Q: The target is the ABM domain-containing protein from the SAR202 cluster: MAHVLVKFSVESYAKWRPMFNANESFRAQAGCQSAQVFRDGNNPFEILVLFEWDELENARKFSTSPELKAAMEESGVKGEAQFNFLHEV
The starting binder is a nanobody (VHH), numbered straight along its chain: QVQLQESGGGLVQAGGSLRLSCAASGTIYRINRMGWYRQAPGKEREFVATITSTGSTLYADSVKGRFTISRDNAKNTVYLQMNSLKPEDTAVYYCAVNALIDSRTDRYRTYWGQGTQVTVSS
Every structure and binding effect discussed here is computed, not measured in a laboratory. What does Arg33Thr + Asp106Ser do, with one change in CDR1 and the other in CDR3?

A: This variant is predicted to improve binding by a large margin, and it becomes the incumbent. The binder's Arg33 only grazes the target's Asn21, Ala22 and Glu24, whereas Thr33 hydrogen-bonds to Glu24. Asp106 gives up a salt bridge with the target's Arg17 and a backbone pairing with Val37; Ser106 keeps a side-chain hydrogen bond to the Val37 backbone. Nearby, the binder's Asn32 now bonds to the backbone of Asn21, Thr50 touches Ser25, and Thr52 touches Ala22. The smaller residue at 33 possibly lets CDR1 and CDR2 sit closer, but the two changes are not separated here.

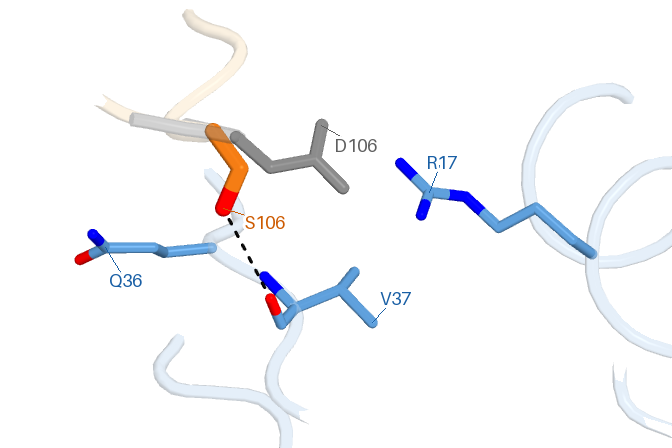
Asp106Ser in close-up, with the old side chain gray, the new one orange and the target's Arg17, Gln36 and Val37 blue. Dashes in these pictures mark polar contacts in a single prediction; the text counts only contacts that most of the models share.

Q: Next is Tyr108Ser, in CDR3. How does it compare with the incumbent?

A: It is predicted to impair binding severely, so the incumbent stays. Tyr108 pairs backbone to backbone with the target's Ala35. With Ser108 the model settles on no reliable pose, so its contacts cannot be read. Serine has the same backbone but lacks the large aromatic ring, and that loss is the likelier reason.

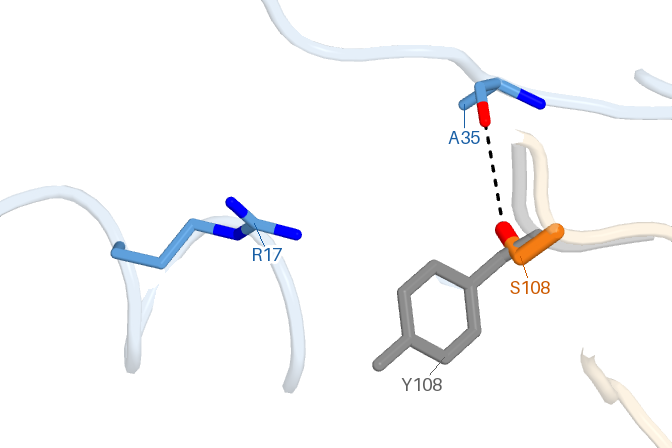
Tyr108Ser in close-up, with the target's Arg17 and Ala35.

Q: What about Asn98Tyr, at the start of CDR3?

A: Binding is again predicted to be impaired, and heavily; the incumbent is unchanged. Asn98 rests against the target's Glu24 and hydrogen-bonds to it. The tyrosine variant yields no dependable pose. Tyrosine is polar enough to form a hydrogen bond, so its bulk is the more probable problem at a place occupied by a compact side chain.

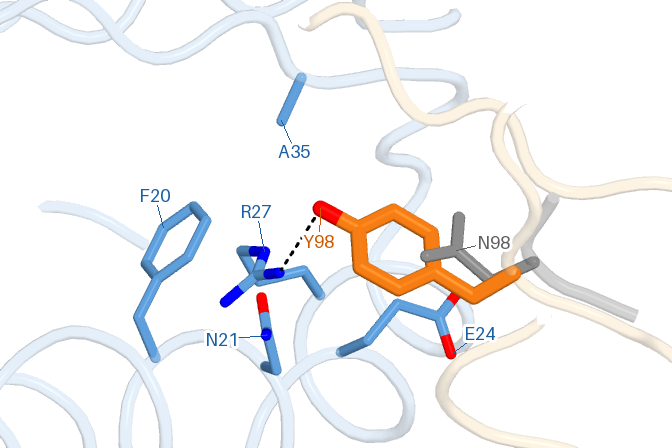
Asn98Tyr in close-up, with the target's Phe20, Asn21, Glu24, Arg27 and Ala35.

Q: Back at position 108, what happens with Tyr108Asn?

A: This change is also predicted to impair binding greatly, and it is not carried forward. Here the pose holds: Asn108 keeps the backbone pairing with the target's Ala35, and the binder's Arg107 even gains a salt bridge with Glu52. The listed contacts therefore don't account for the drop. As with serine, the large aromatic side chain is gone, which suggests that the ring matters beyond the backbone pairing.

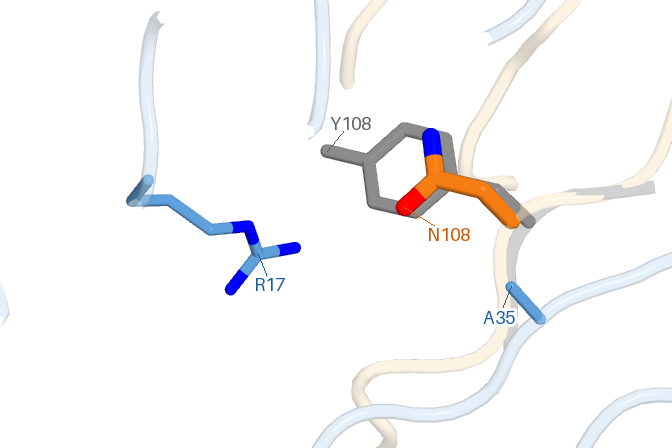
Tyr108Asn in close-up, with the target's Arg17 and Ala35.

Q: And Arg109Gln, one residue further along CDR3?

A: The prediction is a large loss of binding, leaving the incumbent in place. Arg109 lies against the target's Ser34 and forms a salt bridge with Glu52. Gln109 keeps the contact with Ser34 but, being uncharged, cannot form the salt bridge. The neighbouring Arg107 picks up one with Glu52 instead, yet this does not appear to compensate.

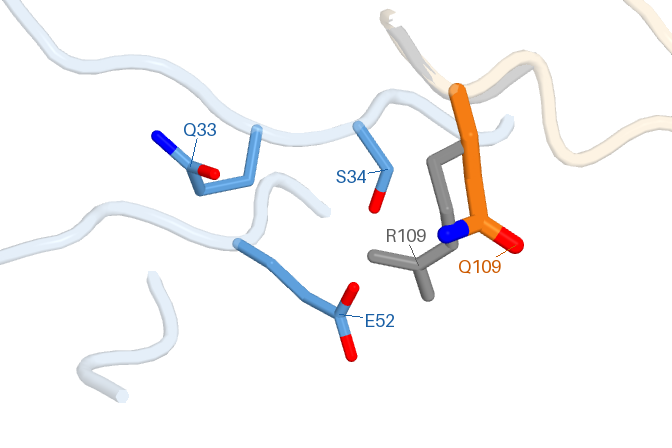
Arg109Gln in close-up, with the target's Gln33, Ser34 and Glu52.

Q: Now Leu100Arg + Asp102Ser, two changes in the middle of CDR3. What is the result?

A: This variant is predicted to improve binding clearly, and it replaces the incumbent. Neither position has a steady contact with the target before or after. The one gain noted is elsewhere, where the binder's Arg107 now also rests on Glu52. That is thin evidence for a cause, and the contacts do not show which change helps, or how.

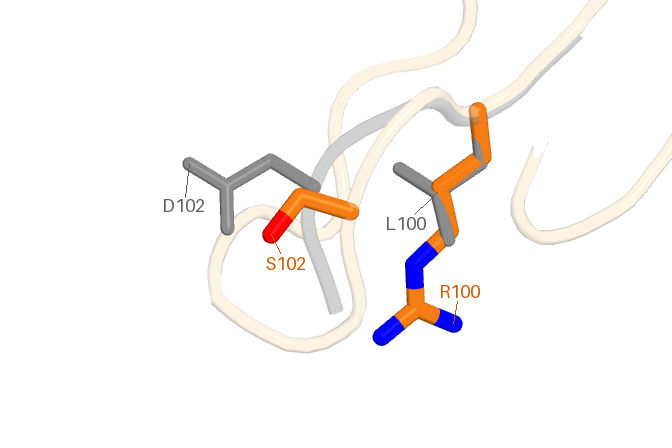
Leu100Arg and Asp102Ser in close-up, with no target residue close enough to be drawn.

Q: How does Thr33His + Thr105Gln fare, pairing a CDR1 change with one in CDR3?

A: Poorly: it is predicted to impair binding by a wide margin, and the incumbent stays. Thr33 hydrogen-bonds to the target's Glu24, while Thr105 makes only slight contact with Gln36. No trustworthy pose emerges for the variant. Both new side chains are larger than threonine, so crowding is possible, but the pair cannot be untangled.

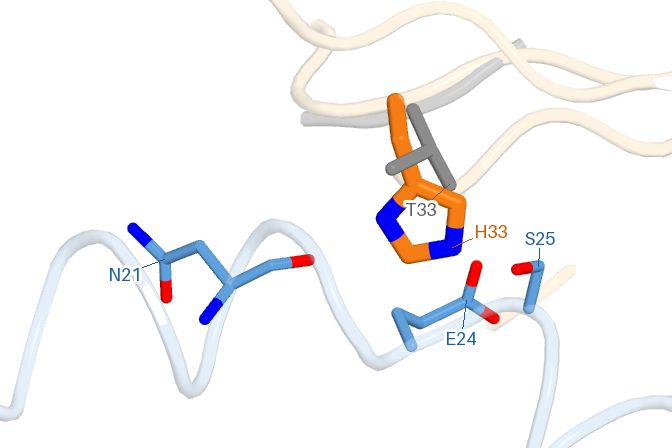
Thr33His in close-up, laid onto the earlier design's pose, with the target's Asn21, Glu24 and Ser25.

Q: What does Arg107His do in CDR3?

A: It is predicted to impair binding strongly, and the incumbent holds. Arg107 reaches widely: it hydrogen-bonds to the target's Ser34 and Gln36 and to the backbone of Leu50, and it touches Ser34, Ala35, Gln36 and Glu52. His107 keeps the bond to Ser34 and contact with Ser34 and Gln36, but loses the rest. Histidine's shorter side chain probably cannot span the same stretch.

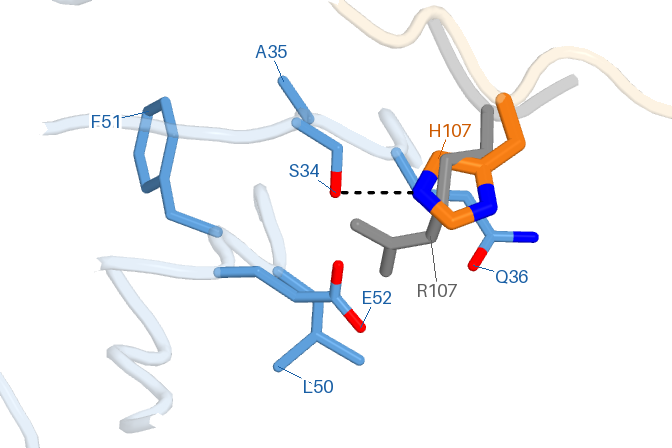
Arg107His in close-up, with the target's Ser34, Ala35, Gln36, Leu50, Phe51 and Glu52.

Q: Consider Ala99Gly + Ser102Asp, which puts the original aspartate back at 102. What follows?

A: A large impairment of binding is predicted, so Ala99 and Ser102 remain. Neither residue steadily touches the target in either version. Elsewhere, the binder's Tyr37 gains contact with Ala28 while Thr52 loses Ala22. Such small shifts hardly explain the size of the drop, and the two changes are not tested apart.

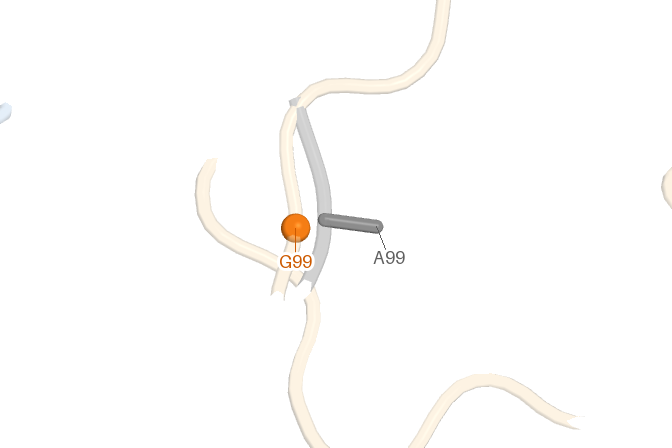
Ala99Gly in close-up, with no target residue close enough to be drawn.

Q: Ser106Asp restores the original residue at 106. Does that matter in the present incumbent?

A: It does: the change is predicted to improve binding plainly, and the variant becomes the incumbent. Ser106 hydrogen-bonds to the target's Gln36. Asp106 instead forms a salt bridge with Arg17 and pairs through its backbone with Val37, while the binder's Thr105 gains contact with Gln36. There are costs: Phe47 loses Ser25, and Arg107 loses its bond to Ser34 and its contact with Glu52. An acid facing Arg17 is the likely benefit. This also hints that Arg33Thr, rather than Asp106Ser, supplied the earlier gain, although the surrounding sequence has changed since.

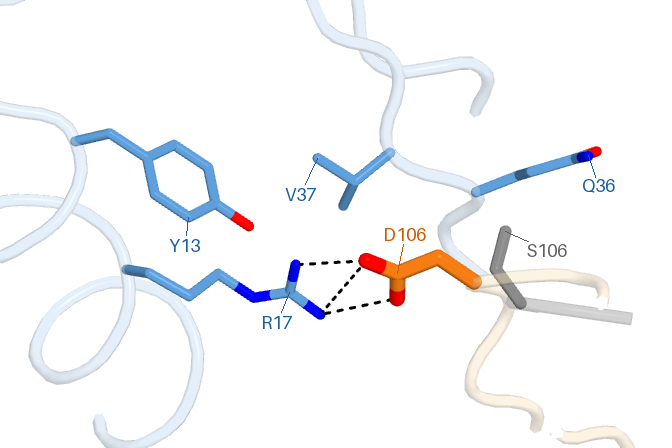
Ser106Asp in close-up, with the target's Tyr13, Arg17, Gln36 and Val37.

Q: What about Thr33Ser + Asp106Leu?

A: Binding is predicted to be much impaired, and the incumbent is kept. Thr33 bonds to the target's Glu24, and Asp106 holds Arg17 and Val37; the variant gives no reliable pose in which to look for replacements. Leucine has no charge to offer Arg17, while serine retains threonine's hydroxyl, so suspicion falls more on position 106. The pairing leaves that unproven.

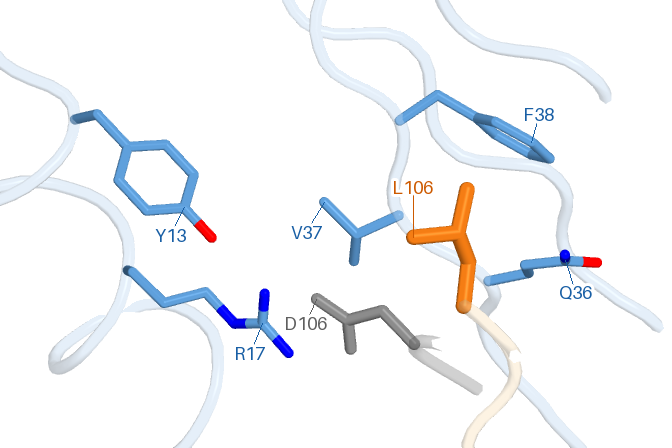
Asp106Leu in close-up, laid onto the earlier design's pose, with the target's Tyr13, Arg17, Gln36, Val37 and Phe38.

Q: Asn98Tyr + Tyr108Phe revisits two CDR3 positions. What is predicted?

A: A severe impairment, with no change of incumbent. Asn98's hydrogen bond to the target's Glu24 and Tyr108's backbone pairing with Ala35 are both left without a confident counterpart in the model. Asn98Tyr was harmful alone in an earlier incumbent, so it may be enough to explain this result. Whether phenylalanine, which keeps the ring but not the hydroxyl, would be tolerated at 108 stays open.

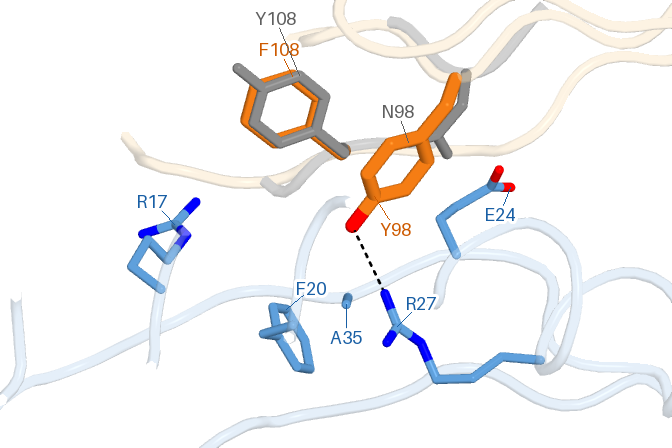
Asn98Tyr and Tyr108Phe in close-up, with the target's Arg17, Phe20, Glu24, Arg27 and Ala35.

Q: And Asn32Gln in CDR1, a modest change on paper?

A: It is nonetheless predicted to impair binding heavily, and Asn32 stays. The asparagine side chain hydrogen-bonds to the backbone of the target's Asn21 and rests on that residue. Gln32 still touches Asn21 but loses the bond. Both side chains end in the same amide, so the extra length is the probable fault.

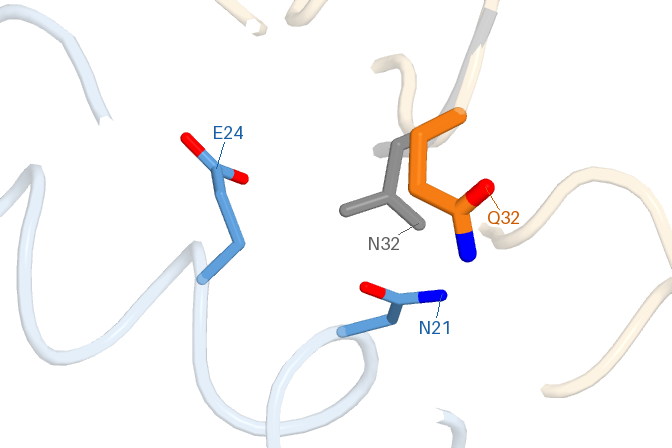
Asn32Gln in close-up, with the target's Asn21 and Glu24.

Q: What if both CDR3 arginines are replaced, as Arg107Leu + Arg109Asn?

A: The variant is predicted to impair binding by a large amount, and the incumbent survives. Arg107 bonds to and lies along the target's Gln36; Arg109 touches Ser34 and forms a salt bridge with Glu52. No dependable pose is found after the changes. Two positive charges vanish next to an acidic residue, which probably hurts, though the share of each is unknown.

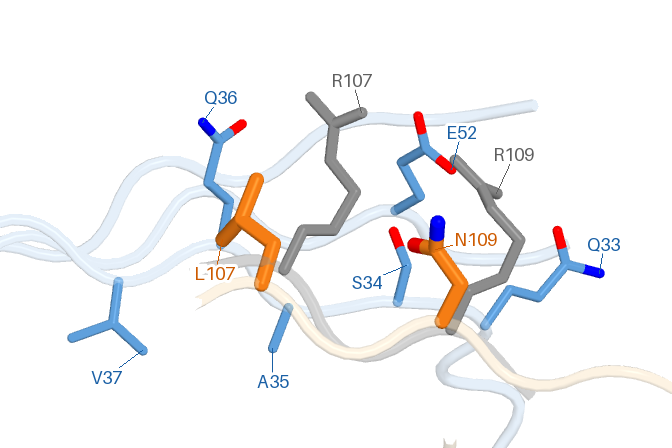
Arg107Leu and Arg109Asn in close-up, laid onto the earlier design's pose, with the target's Gln33, Ser34, Ala35, Gln36, Val37 and Glu52.

Q: Asn98Val + Arg109Lys keeps a positive charge at 109. Where does it land?

A: Far below the incumbent, with binding predicted to be badly impaired. The model offers no firm pose. Valine cannot replace Asn98's side-chain hydrogen bond to the target's Glu24, a plausible weakness. Lysine could in principle still meet Glu52, so this pair does not settle whether it can stand in for Arg109.

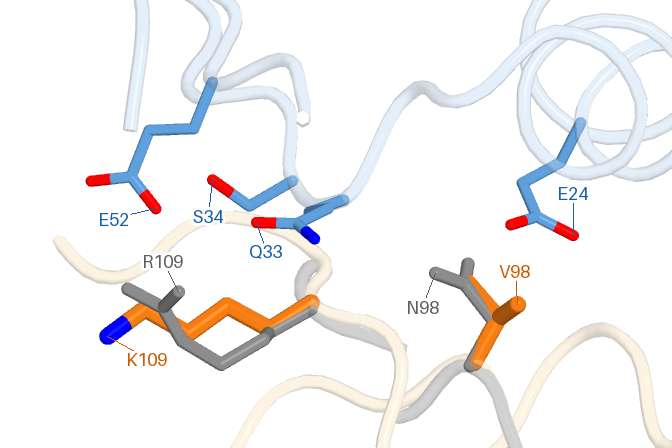
Asn98Val and Arg109Lys in close-up, laid onto the earlier design's pose, with the target's Glu24, Gln33, Ser34 and Glu52.

Q: Next, Thr50Asn + Thr110Lys, in CDR2 and CDR3. What is the outcome?

A: It is predicted to impair binding greatly, and neither change is kept. Yet the contacts look sound: Asn50 still touches the target's Ser25, and Lys110 keeps the backbone pairing with Gln33, exchanges Thr110's hydrogen bond with Glu24 for a salt bridge, and adds contact with Ala28. Nothing in them explains the loss, a reminder that an added salt bridge need not mean better predicted binding.

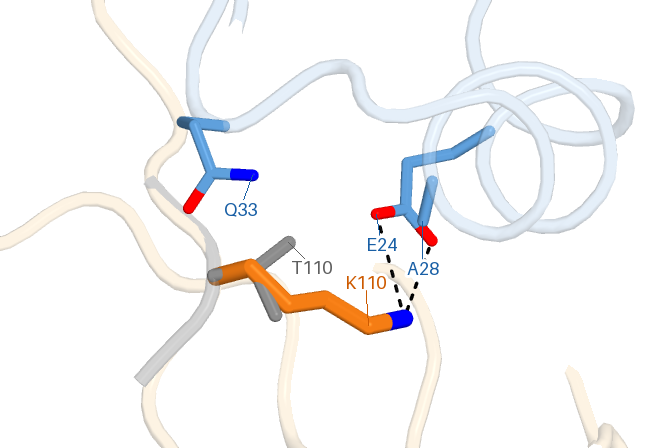
Thr110Lys in close-up, with the target's Glu24, Ala28 and Gln33.

Q: How does Tyr108Leu + Arg109Ser compare?

A: Much worse than the incumbent, with a large predicted impairment of binding. Leu108 preserves the backbone pairing with the target's Ala35, but Ser109 merely brushes Gln33 and Ser34 and has no salt bridge with Glu52. Losing the arginine's charge is a likely contributor; losing the aromatic ring at 108 may be another.

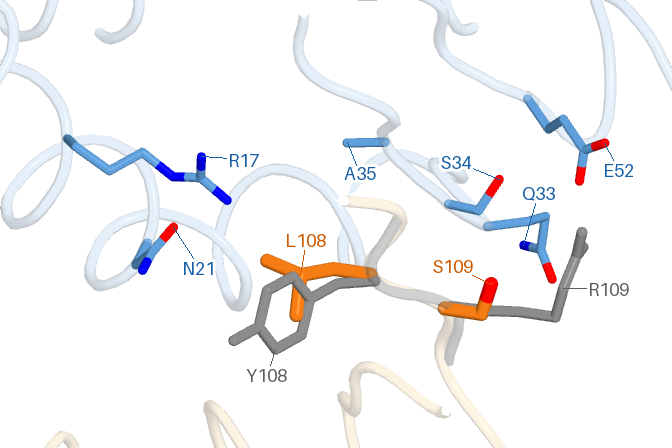
Tyr108Leu and Arg109Ser in close-up, with the target's Arg17, Asn21, Gln33, Ser34, Ala35 and Glu52.

Q: And Thr105Asn + Tyr108Ser?

A: This variant too is predicted to impair binding strongly, so the incumbent stands. Asn105 makes only glancing contact with the target's Gln36, where Thr105 sat more firmly. Ser108 keeps the backbone pairing with Ala35, this time in a readable pose. Since Tyr108Ser was damaging by itself earlier, the missing ring is again the leading suspect.

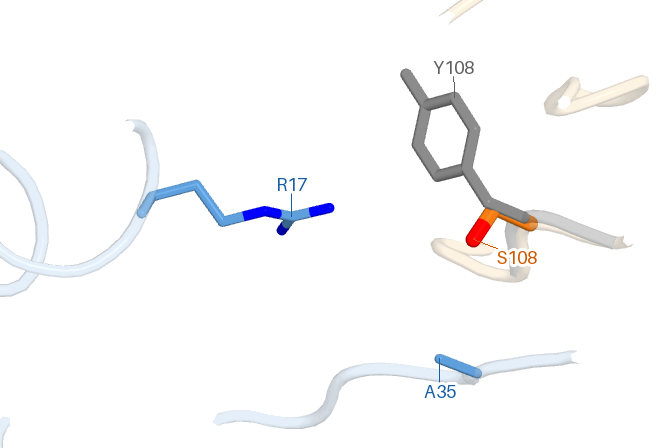
Tyr108Ser in close-up, with the target's Arg17 and Ala35.

Q: Which design is best overall, and how does it differ from the start?

A: The best is the incumbent established by Ser106Asp. It carries Arg33Thr, Leu100Arg and Asp102Ser, has its original Asp106 back, and is predicted to bind far better than the starting design: QVQLQESGGGLVQAGGSLRLSCAASGTIYRINTMGWYRQAPGKEREFVATITSTGSTLYADSVKGRFTISRDNAKNTVYLQMNSLKPEDTAVYYCAVNARISSRTDRYRTYWGQGTQVTVSS

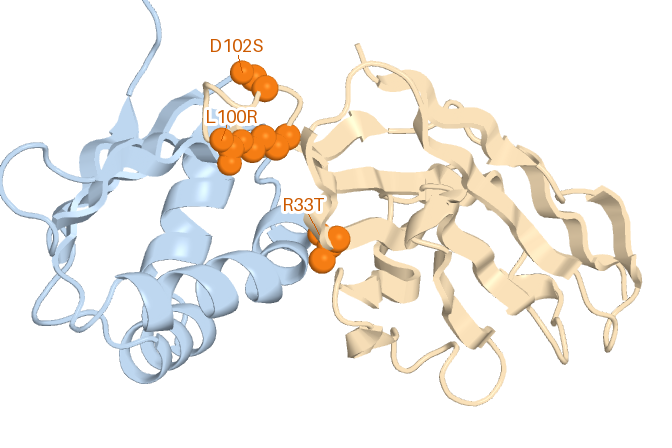
The whole final complex, with the target pale blue, the binder pale orange and the side chains that differ from the start shown as orange spheres.

Q: What, then, does this target want from a binder?

A: The predictions favor a CDR3 that lines up with the target's strand from Gln33 to Val37 and places charges to match. Position 106 wants an acid for Arg17. Position 109 wants arginine for Glu52: glutamine fails alone, while asparagine, serine and lysine fail only in combinations. Position 107 favors arginine's long reach over histidine. Position 108 favors tyrosine; serine and asparagine fail even though the backbone pairing can survive, and phenylalanine has no clean test.

Around the target's helices, compact polar side chains are favored. Asn98 and Thr33 both bond to Glu24, and Asn32 bonds to the backbone of Asn21. Tyrosine at 98 and glutamine at 32 are each predicted to be costly alone, so added size is best avoided there. The case for Thr33 is softer, because every change at 33 came with another. Arg100 and Ser102 are worth keeping together, though their benefit has no clear contact behind it. Thr50 and Thr110 are also safer left alone, as their joint replacement is predicted to hurt despite a new salt bridge.